The starting design is a 115-residue nanobody directed at an ArsC family reductase from a Xanthomonadales bacterium. All structures and outcomes here are computed predictions, untested by experiment.

Target sequence: MKIFGIKNCDKIKKTILWCAQNQRMCYFHDYRVDGTDEELLNHFLKQHPLEELINKKSTTWRNLSDHEKSNLNKNLVINNPTLLIRPIVENNGEITIGFFPEKW

Starting nanobody: EVQLVESGGGLVQTGDSLRLSCAASGSISRIFDMAWFRQAPGKQRELVARVDLYGITTYADFAKVRFTISRDTAKQTVYLQMSSLRPEDTAVYYCAVNGRFDVYWGQGTQVTVSS

Predicted structure:
């Protein structure tokens, strides 16, 4: 079970705990510590459009210019990794956006 | 690429102890979980125990009392100390390491417990 997010996020803590409690082998990727690159985004984009990956409730999103919001692209996300929703979870090849343990 | 080498398996008697080792090598920047799985003949592969990079462990119910997982992060090595072995513990034991998109598996080490 692959978990993508930011270490100190409450939903990430819940997801890591859920993974351990359900006897799953866990992997946690921190967007800031472990990096956000094009390979990671292309992996998510196989199943979800870029717009579905964006946390529009984040301060990072709210601080973007109107031009940046209108021209959302992979490079913008790479340069601003806190735009990404947490958690993103991959289990048995299926990528879910957000905390949905019923799908894991 | 990550390579995993298990060692320490063998033929033992009921009640014996055995220590498995697994060394990870290759292009590994960060290993979050290291784990032991086992597969008995005719059964599905099952988790025995896992340990994360913070030392937090999880055990299968059959392993909670009798088995101990430990990790040496400096050596990239995971250990499984098995005590009070029973014939039902007979299986191939596999080391596993999570990567970002992949799971890496060792070739396995046979553990056979005779009555």
């Amino acid at each position: 079970m692959k978990i993508f997010g930011i270490k100190n996020c409450d939903k990430i803590k819940k997801t890591i705990l859920w993974c351990a409690q359900n006897q799953r082998m866990c992997y946690f990727h921190d967007y800031r510590v472990d990096g956000t690159d094009e390979e990671l985004l292309n992996h998510f984009l196989k199943q979800h459009p870029l717009e579905e990956l964006i946390n529009k409730k984040s301060t990072t999103w709210r601080n973007l210019s109107d031009h940046e919001k209108s021209n959302l692209n992979k490079n913008l996300v790479i340069n601003n990794p806190t735009l990404l929703i947490r958690p993103i979870v991959e289990n048995n090849g299926e990528i879910t956006i957000g905390f949905f343990p019923e799908k894991w | 690429e990550v390579q995993l080498v298990e060692s320490g398996g063998g033929l033992v008697q009921t009640g014996d102890s055995l220590r498995l080792s697994c060394a990870a090598s290759g292009s590994i920047s960060r290993i979050f979980d290291m784990a032991w799985f086992r597969q008995a003949p005719g059964k599905q592969r099952e988790l025995v125990a896992r340990v994360d990079l913070y030392g937090i462990t999880t055990y299968a119910d059959f392993a909670k009392v009798r088995f101990t997982i430990s990790r040496d992060t400096a050596k990239q090595t995971v250990y499984l100390q098995m005590s009070s072995l029973r014939p039902e513990d007979t299986a191939v034991y596999y080391c596993a390491v999570n990567g970002r998109f992949d799971v890496y598996w060792g070739q396995g080490t046979q553990v056979t417990v005779s009555s």

Residues are numbered sequentially along each chain, without an antibody numbering scheme. The nanobody sits over the target's Gln23 to Phe28, a loop running into a strand. CDR1 covers target Met25 to Phe28 and forms a salt bridge with Asp34, while CDR2 reaches Lys7 and Gln23. CDR3 meets Lys2, Met25 to Tyr27, and a patch from Asp37 to His43. The binder's framework residues Phe37 and Leu47 rest on target Met25 and Gln23, respectively.

Each variant is compared with its parent, the best design so far. Replacements are always in the binder.

## Variant 1: position 100

Problem: Arg100 in CDR3 lies against target Tyr27 and forms salt bridges with Asp37 and Glu39. What happens to binding with Arg100 to Tyr?

Solution: Binding probably deteriorates sharply, and no reliable pose emerges. The salt bridges cannot survive, but the larger problem may be fitting a rigid ring beside target Tyr27.

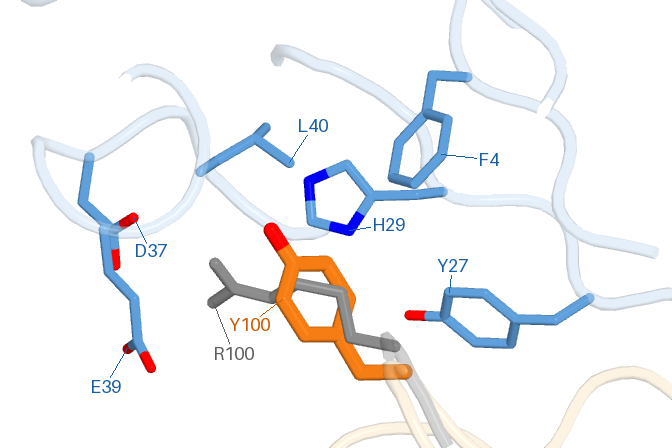
Arg100 to Tyr near target Tyr27, Asp37 and Glu39, with the old side chain gray, the new one orange and target residues blue. In every panel, a dashed line is a polar contact in that particular model; the discussion ignores those that don't recur across predictions.

## Variant 2: position 99

Problem: Gly99 in CDR3 hydrogen-bonds through its backbone to target Lys2. Is the Gly99 to Asp variant predicted to be the better binder?

Solution: No, it is predicted to be far worse, with its placement uncertain. Although aspartate could pair with lysine, the loop may need glycine's small size or backbone freedom.

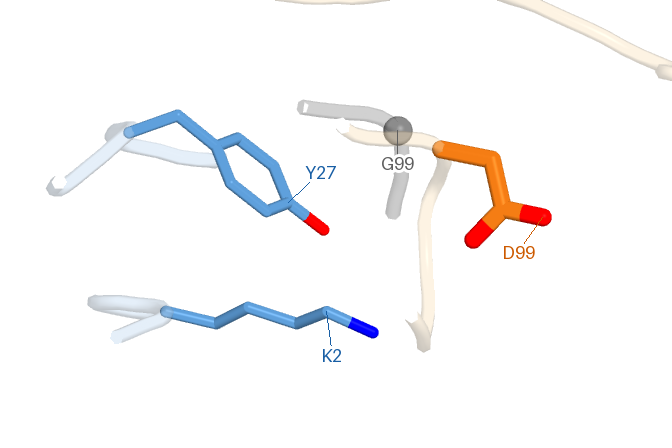
Gly99 to Asp beside target Lys2 and Tyr27.

## Variant 3: positions 58 and 102

Problem: Thr58 in CDR2 rests on target Gln23, and the backbone of Asp102 in CDR3 bonds to target Lys2. What is the likely effect of Thr58 to Ser with Asp102 to Asn?

Solution: Likely a gain in binding, and this variant becomes the parent. Both contacts persist, and Ser58 adds a hydrogen bond to the target's Ala20 backbone. Binder Arg50 now meets Ala20 and bonds to the Arg24 backbone, while binder Asn98 loses two hydrogen bonds. CDR2 may sit more snugly, but neither replacement can be credited alone.

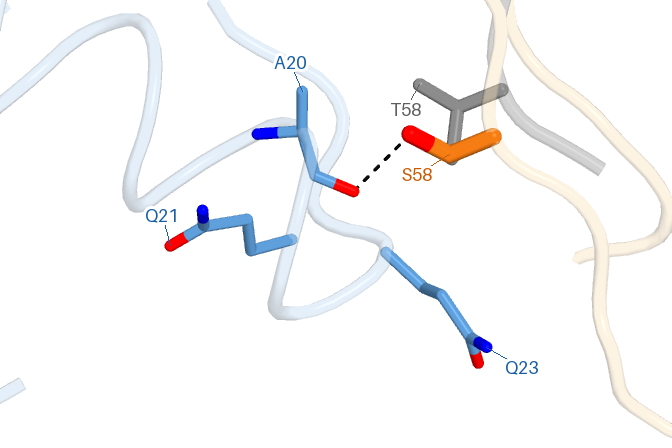
Thr58 to Ser beside target Ala20, Gln21 and Gln23.

## Variant 4: position 30

Problem: Arg30 in CDR1 forms a salt bridge with target Asp34 and a hydrogen bond to the Phe28 backbone. Does Arg30 to Leu compromise binding?

Solution: Yes, predicted binding is weaker. Leu30 settles against target Tyr27 and a few contacts appear elsewhere, but these apparently cannot repay the loss of arginine's two polar links.

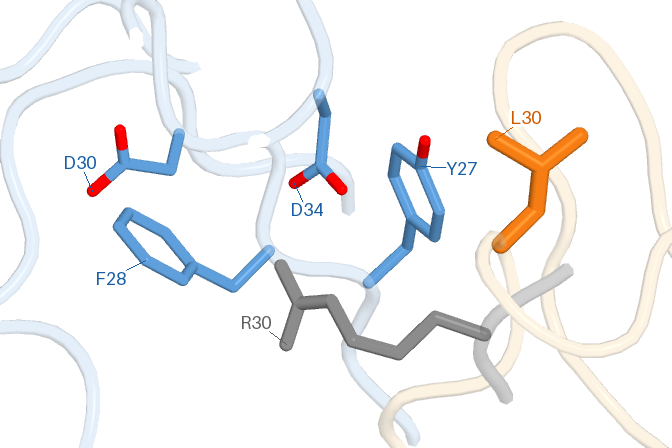
Arg30 to Leu near target Tyr27, Phe28 and Asp34.

## Variant 5: position 33

Problem: Asp33 in CDR1 touches target Cys26 and hydrogen-bonds to its backbone. Imagine the parent with only Asp33 to Ser. How would its affinity compare?

Solution: Predicted affinity is much lower, and the complex has no dependable arrangement. Serine may be too small to fill the space against target Cys26.

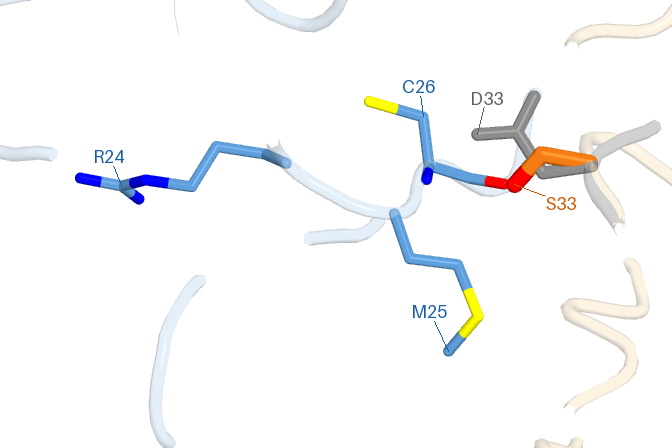
Asp33 to Ser, laid onto the parent's pose, beside target Met25 and Cys26.

## Variant 6: positions 32 and 101

Problem: Phe32 in CDR1 contacts target Ile16, Cys26 and Phe28, while Phe101 in CDR3 contacts Glu39, Leu40 and His43. Is binding gained or reduced with Phe32 to Leu plus Phe101 to Gln?

Solution: It is predicted to be greatly reduced, with no clear pose. Removing two aromatic rings probably costs nonpolar packing, though either replacement could be chiefly responsible.

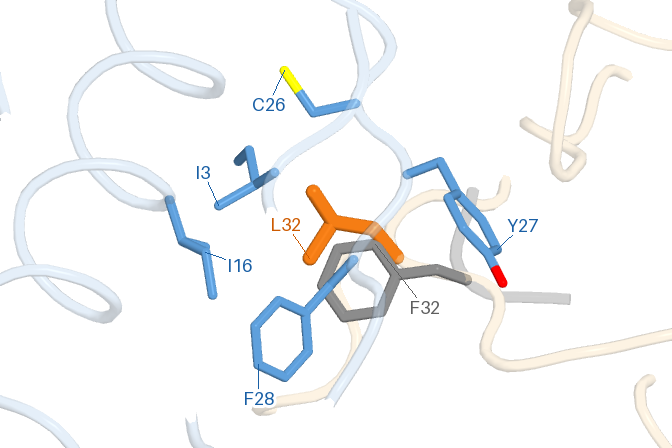
Phe32 to Leu among target Ile16, Cys26 and Phe28.

## Variant 7: position 33

Problem: The parent's Asp33 still lies against target Cys26 and bonds to its backbone. What happens to binding with Asp33 to Ile?

Solution: Binding probably improves greatly, and this variant is the new parent. Ile33 gives up the hydrogen bond but covers both target Met25 and Cys26. Nearby, binder Arg30 and Phe32 pick up target Tyr27, although Phe32 leaves Ile16 and Cys26. The two sulfur-containing target residues seem to favor nonpolar bulk, which would also explain the serine result.

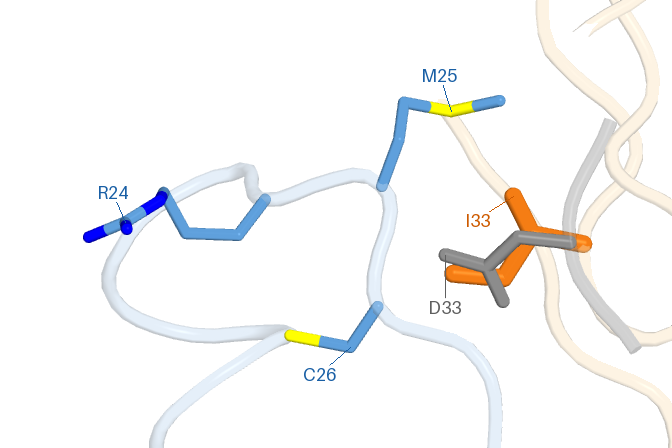
Asp33 to Ile beside target Met25 and Cys26.

## Variant 8: position 103

Problem: Val103 in CDR3 only grazes target Met25. Is the Val103 to Gln variant predicted to bind better?

Solution: No, it is predicted to be much worse and finds no convincing placement. So slight a contact does not explain this; valine may help support the loop.

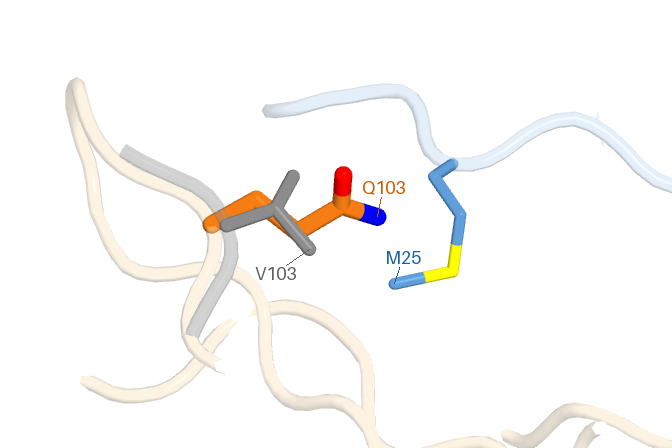
Val103 to Gln, laid onto the parent's pose, near target Met25.

## Variant 9: positions 54 and 99

Problem: Tyr54 in CDR2 lies against target Lys7, Ile16 and Phe28, while Gly99 now just brushes Tyr27. What is the likely effect of Tyr54 to His with Gly99 to Arg?

Solution: Likely a large loss in binding, with the pose unresolved. Histidine offers a smaller, more polar ring, and arginine may strain a loop that also fared poorly with aspartate. Their effects cannot be separated.

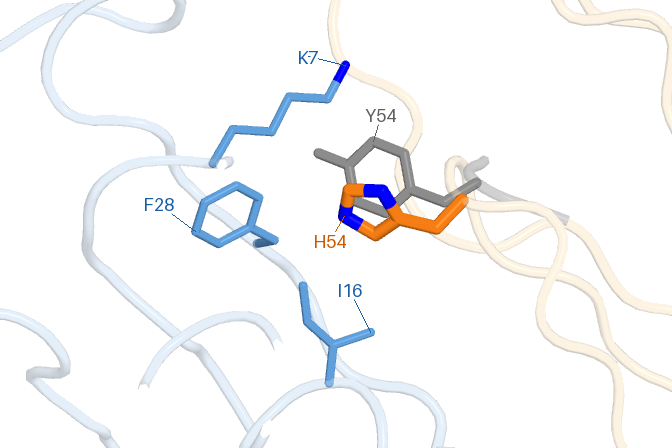
Tyr54 to His near target Lys7, Ile16 and Phe28.

## Variant 10: position 53

Problem: Leu53 in CDR2 has no consistent contact with the target. Does Leu53 to Phe compromise binding?

Solution: Yes, predicted binding falls steeply, and no trustworthy pose is found. The contacts offer no explanation, though a larger ring might disturb neighboring binder residues.

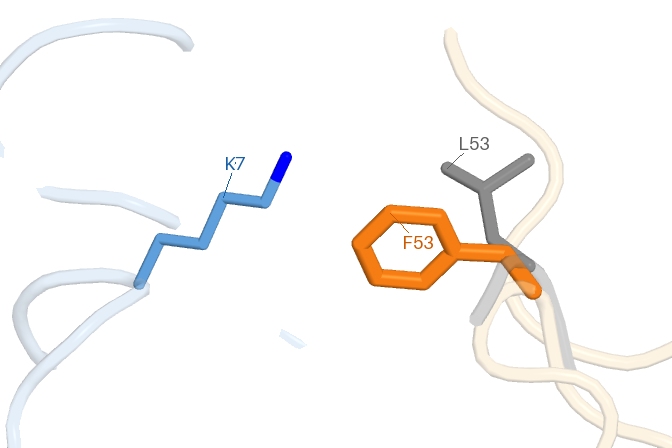
Leu53 to Phe near target Lys7.

## Variant 11: position 50

Problem: Arg50 in CDR2 rests against target Ala20 and Gln23. How would affinity compare if the only change were Arg50 to Lys?

Solution: Much lower affinity is expected, and the binder's position becomes uncertain. Lysine keeps the charge, so arginine's reach and flat, hydrogen-bonding tip are probably what matter.

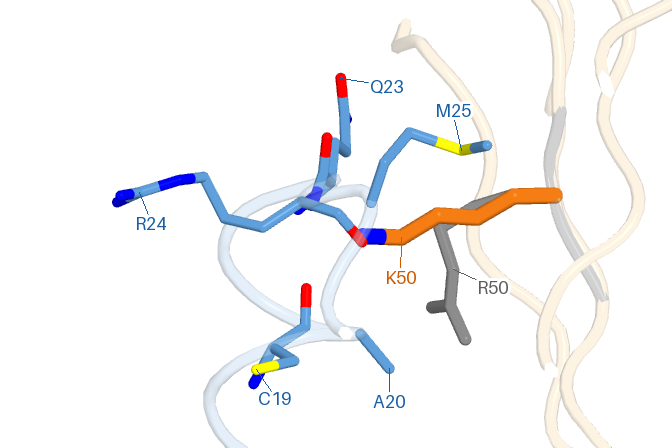
Arg50 to Lys, laid onto the parent's pose, near target Ala20, Gln23 and Arg24.

## Variant 12: position 35

Problem: Ala35 in CDR1 sits against target Met25. Is binding gained or reduced with Ala35 to Glu?

Solution: Predicted binding is severely reduced, without a credible pose. Glutamate probably pushes both bulk and charge into the nonpolar space that holds the methionine.

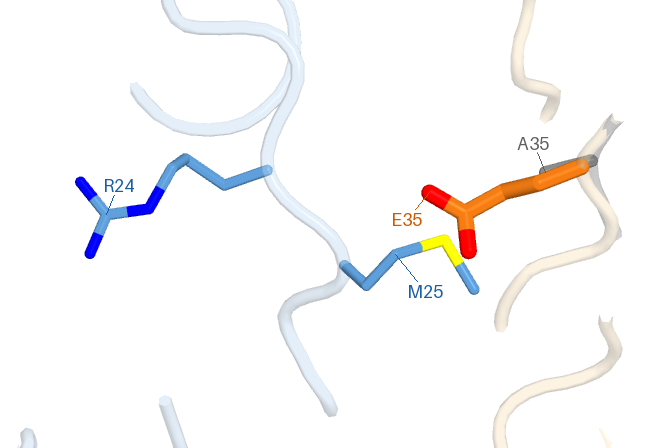
Ala35 to Glu, laid onto the parent's pose, beside target Arg24 and Met25.

## Variant 13: position 54

Problem: Tyr54 spans target Lys7, Ile16 and Phe28. What happens to binding with Tyr54 to Leu?

Solution: Binding probably deteriorates considerably. Leu54 keeps target Lys7 and Ile16 but misses Phe28, and binder Ile56 loses target Leu17, among other shifts. A large aromatic ring seems necessary to bridge this patch, consistent with the histidine-containing variant.

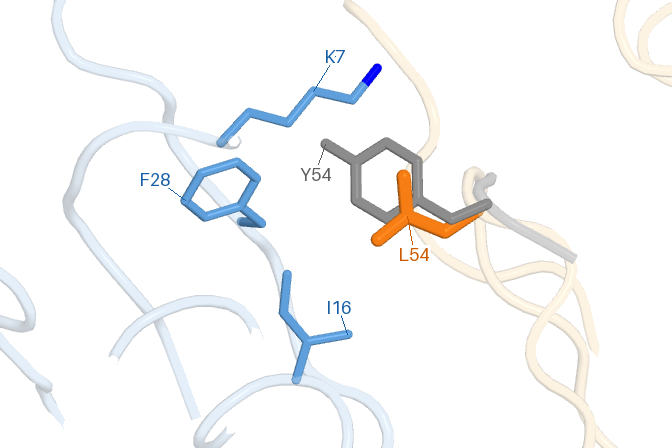
Tyr54 to Leu near target Lys7, Ile16 and Phe28.

## Variant 14: position 30

Problem: Arg30 bonds to target Tyr27 through its own backbone, and also holds the Phe28 backbone and Asp34. Is the Arg30 to Gly variant predicted to be the better binder?

Solution: No, it is predicted to be far worse, with no settled pose. Like leucine, glycine cannot form the salt bridge, and it may also loosen CDR1.

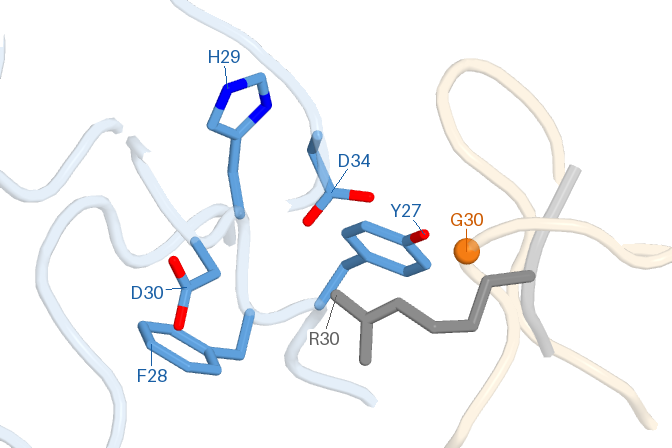
Arg30 to Gly, laid onto the parent's pose, near target Tyr27, Phe28 and Asp34.

## Variant 15: position 100

Problem: In this parent, Arg100 leans on target Tyr27 and bonds through its backbone to Lys2, without its original salt bridges. What is the likely effect of Arg100 to Gly?

Solution: Likely a gain in binding, and the replacement is carried forward. Gly100 hardly contacts target Tyr27, but binder Phe101 now nestles against Lys2, Phe4 and Tyr27. Removing the side chain may give that ring room or freedom to settle, which tyrosine at position 100 would not provide.

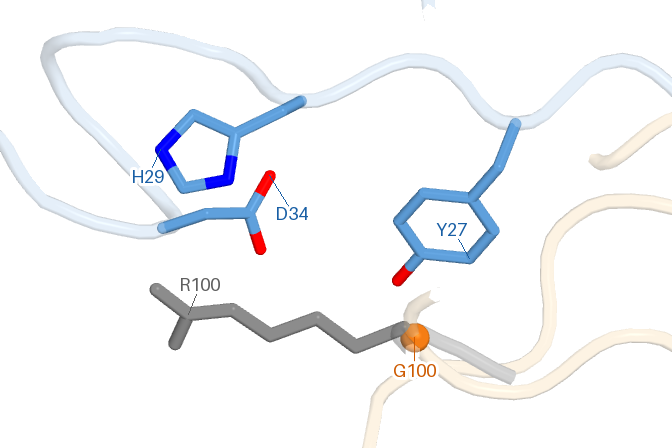
Arg100 to Gly near target Tyr27, His29 and Asp34.

## Variant 16: position 53

Problem: The parent now carries Gly100, and Leu53 had no steady target contact before that change or after it. Does Leu53 to Phe compromise binding in this setting?

Solution: Yes, predicted binding is again much weaker. Phe53 reaches target Lys7, Ile16 and Phe28, the patch served by binder Tyr54. Meanwhile, binder Arg30 loses its bonds to Tyr27 and Phe28, and Ile33 loses Met25. The new packing seems to come at the expense of CDR1's more valuable grip.

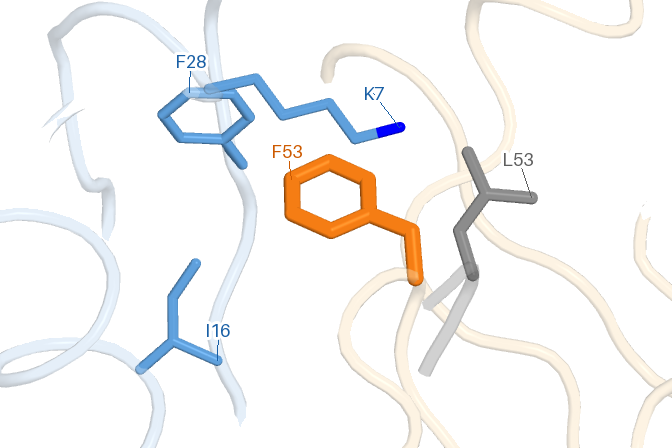
Leu53 to Phe near target Lys7, Ile16 and Phe28.

## The resulting design

The best design is variant 15, combining Asp33 to Ile, Thr58 to Ser, Arg100 to Gly and Asp102 to Asn. It is predicted to bind far better than the starting nanobody, with a confidently modelled interface.

Final nanobody: EVQLVESGGGLVQTGDSLRLSCAASGSISRIFIMAWFRQAPGKQRELVARVDLYGITSYADFAKVRFTISRDTAKQTVYLQMSSLRPEDTAVYYCAVNGGFNVYWGQGTQVTVSS

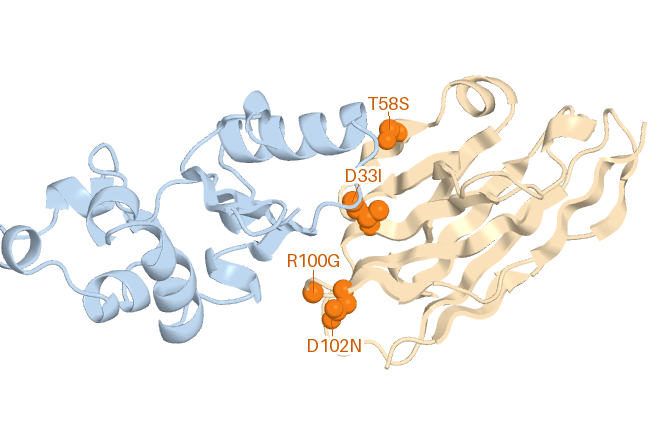
The final complex, with the target pale blue, the binder pale orange and side chains that differ from the start as orange spheres.

The predictions favor a nonpolar cradle for target Met25, built from binder Ile33, a small Ala35 and Phe37. They favor aromatic rings around it: binder Phe32 on target Ile16, Tyr27 and Phe28, Tyr54 on Lys7, Ile16 and Phe28, and Phe101 on Lys2, Phe4 and Tyr27. Of these rings, only Tyr54 is tested alone.

The preferred polar anchors are binder Arg30, paired with target Asp34, and Arg50, beside Ala20 and Gln23. Binder Arg50, Ser58 and Asn98 also hydrogen-bond to the target's backbone. In CDR3, glycine is favored at positions 99 and 100.

The predictions argue against shortening either arginine anchor, putting a small polar residue at 33, burying charge at 35, or placing a ring at 100. They also favor keeping binder Leu53 and Val103, which seem to matter despite having little contact with the target.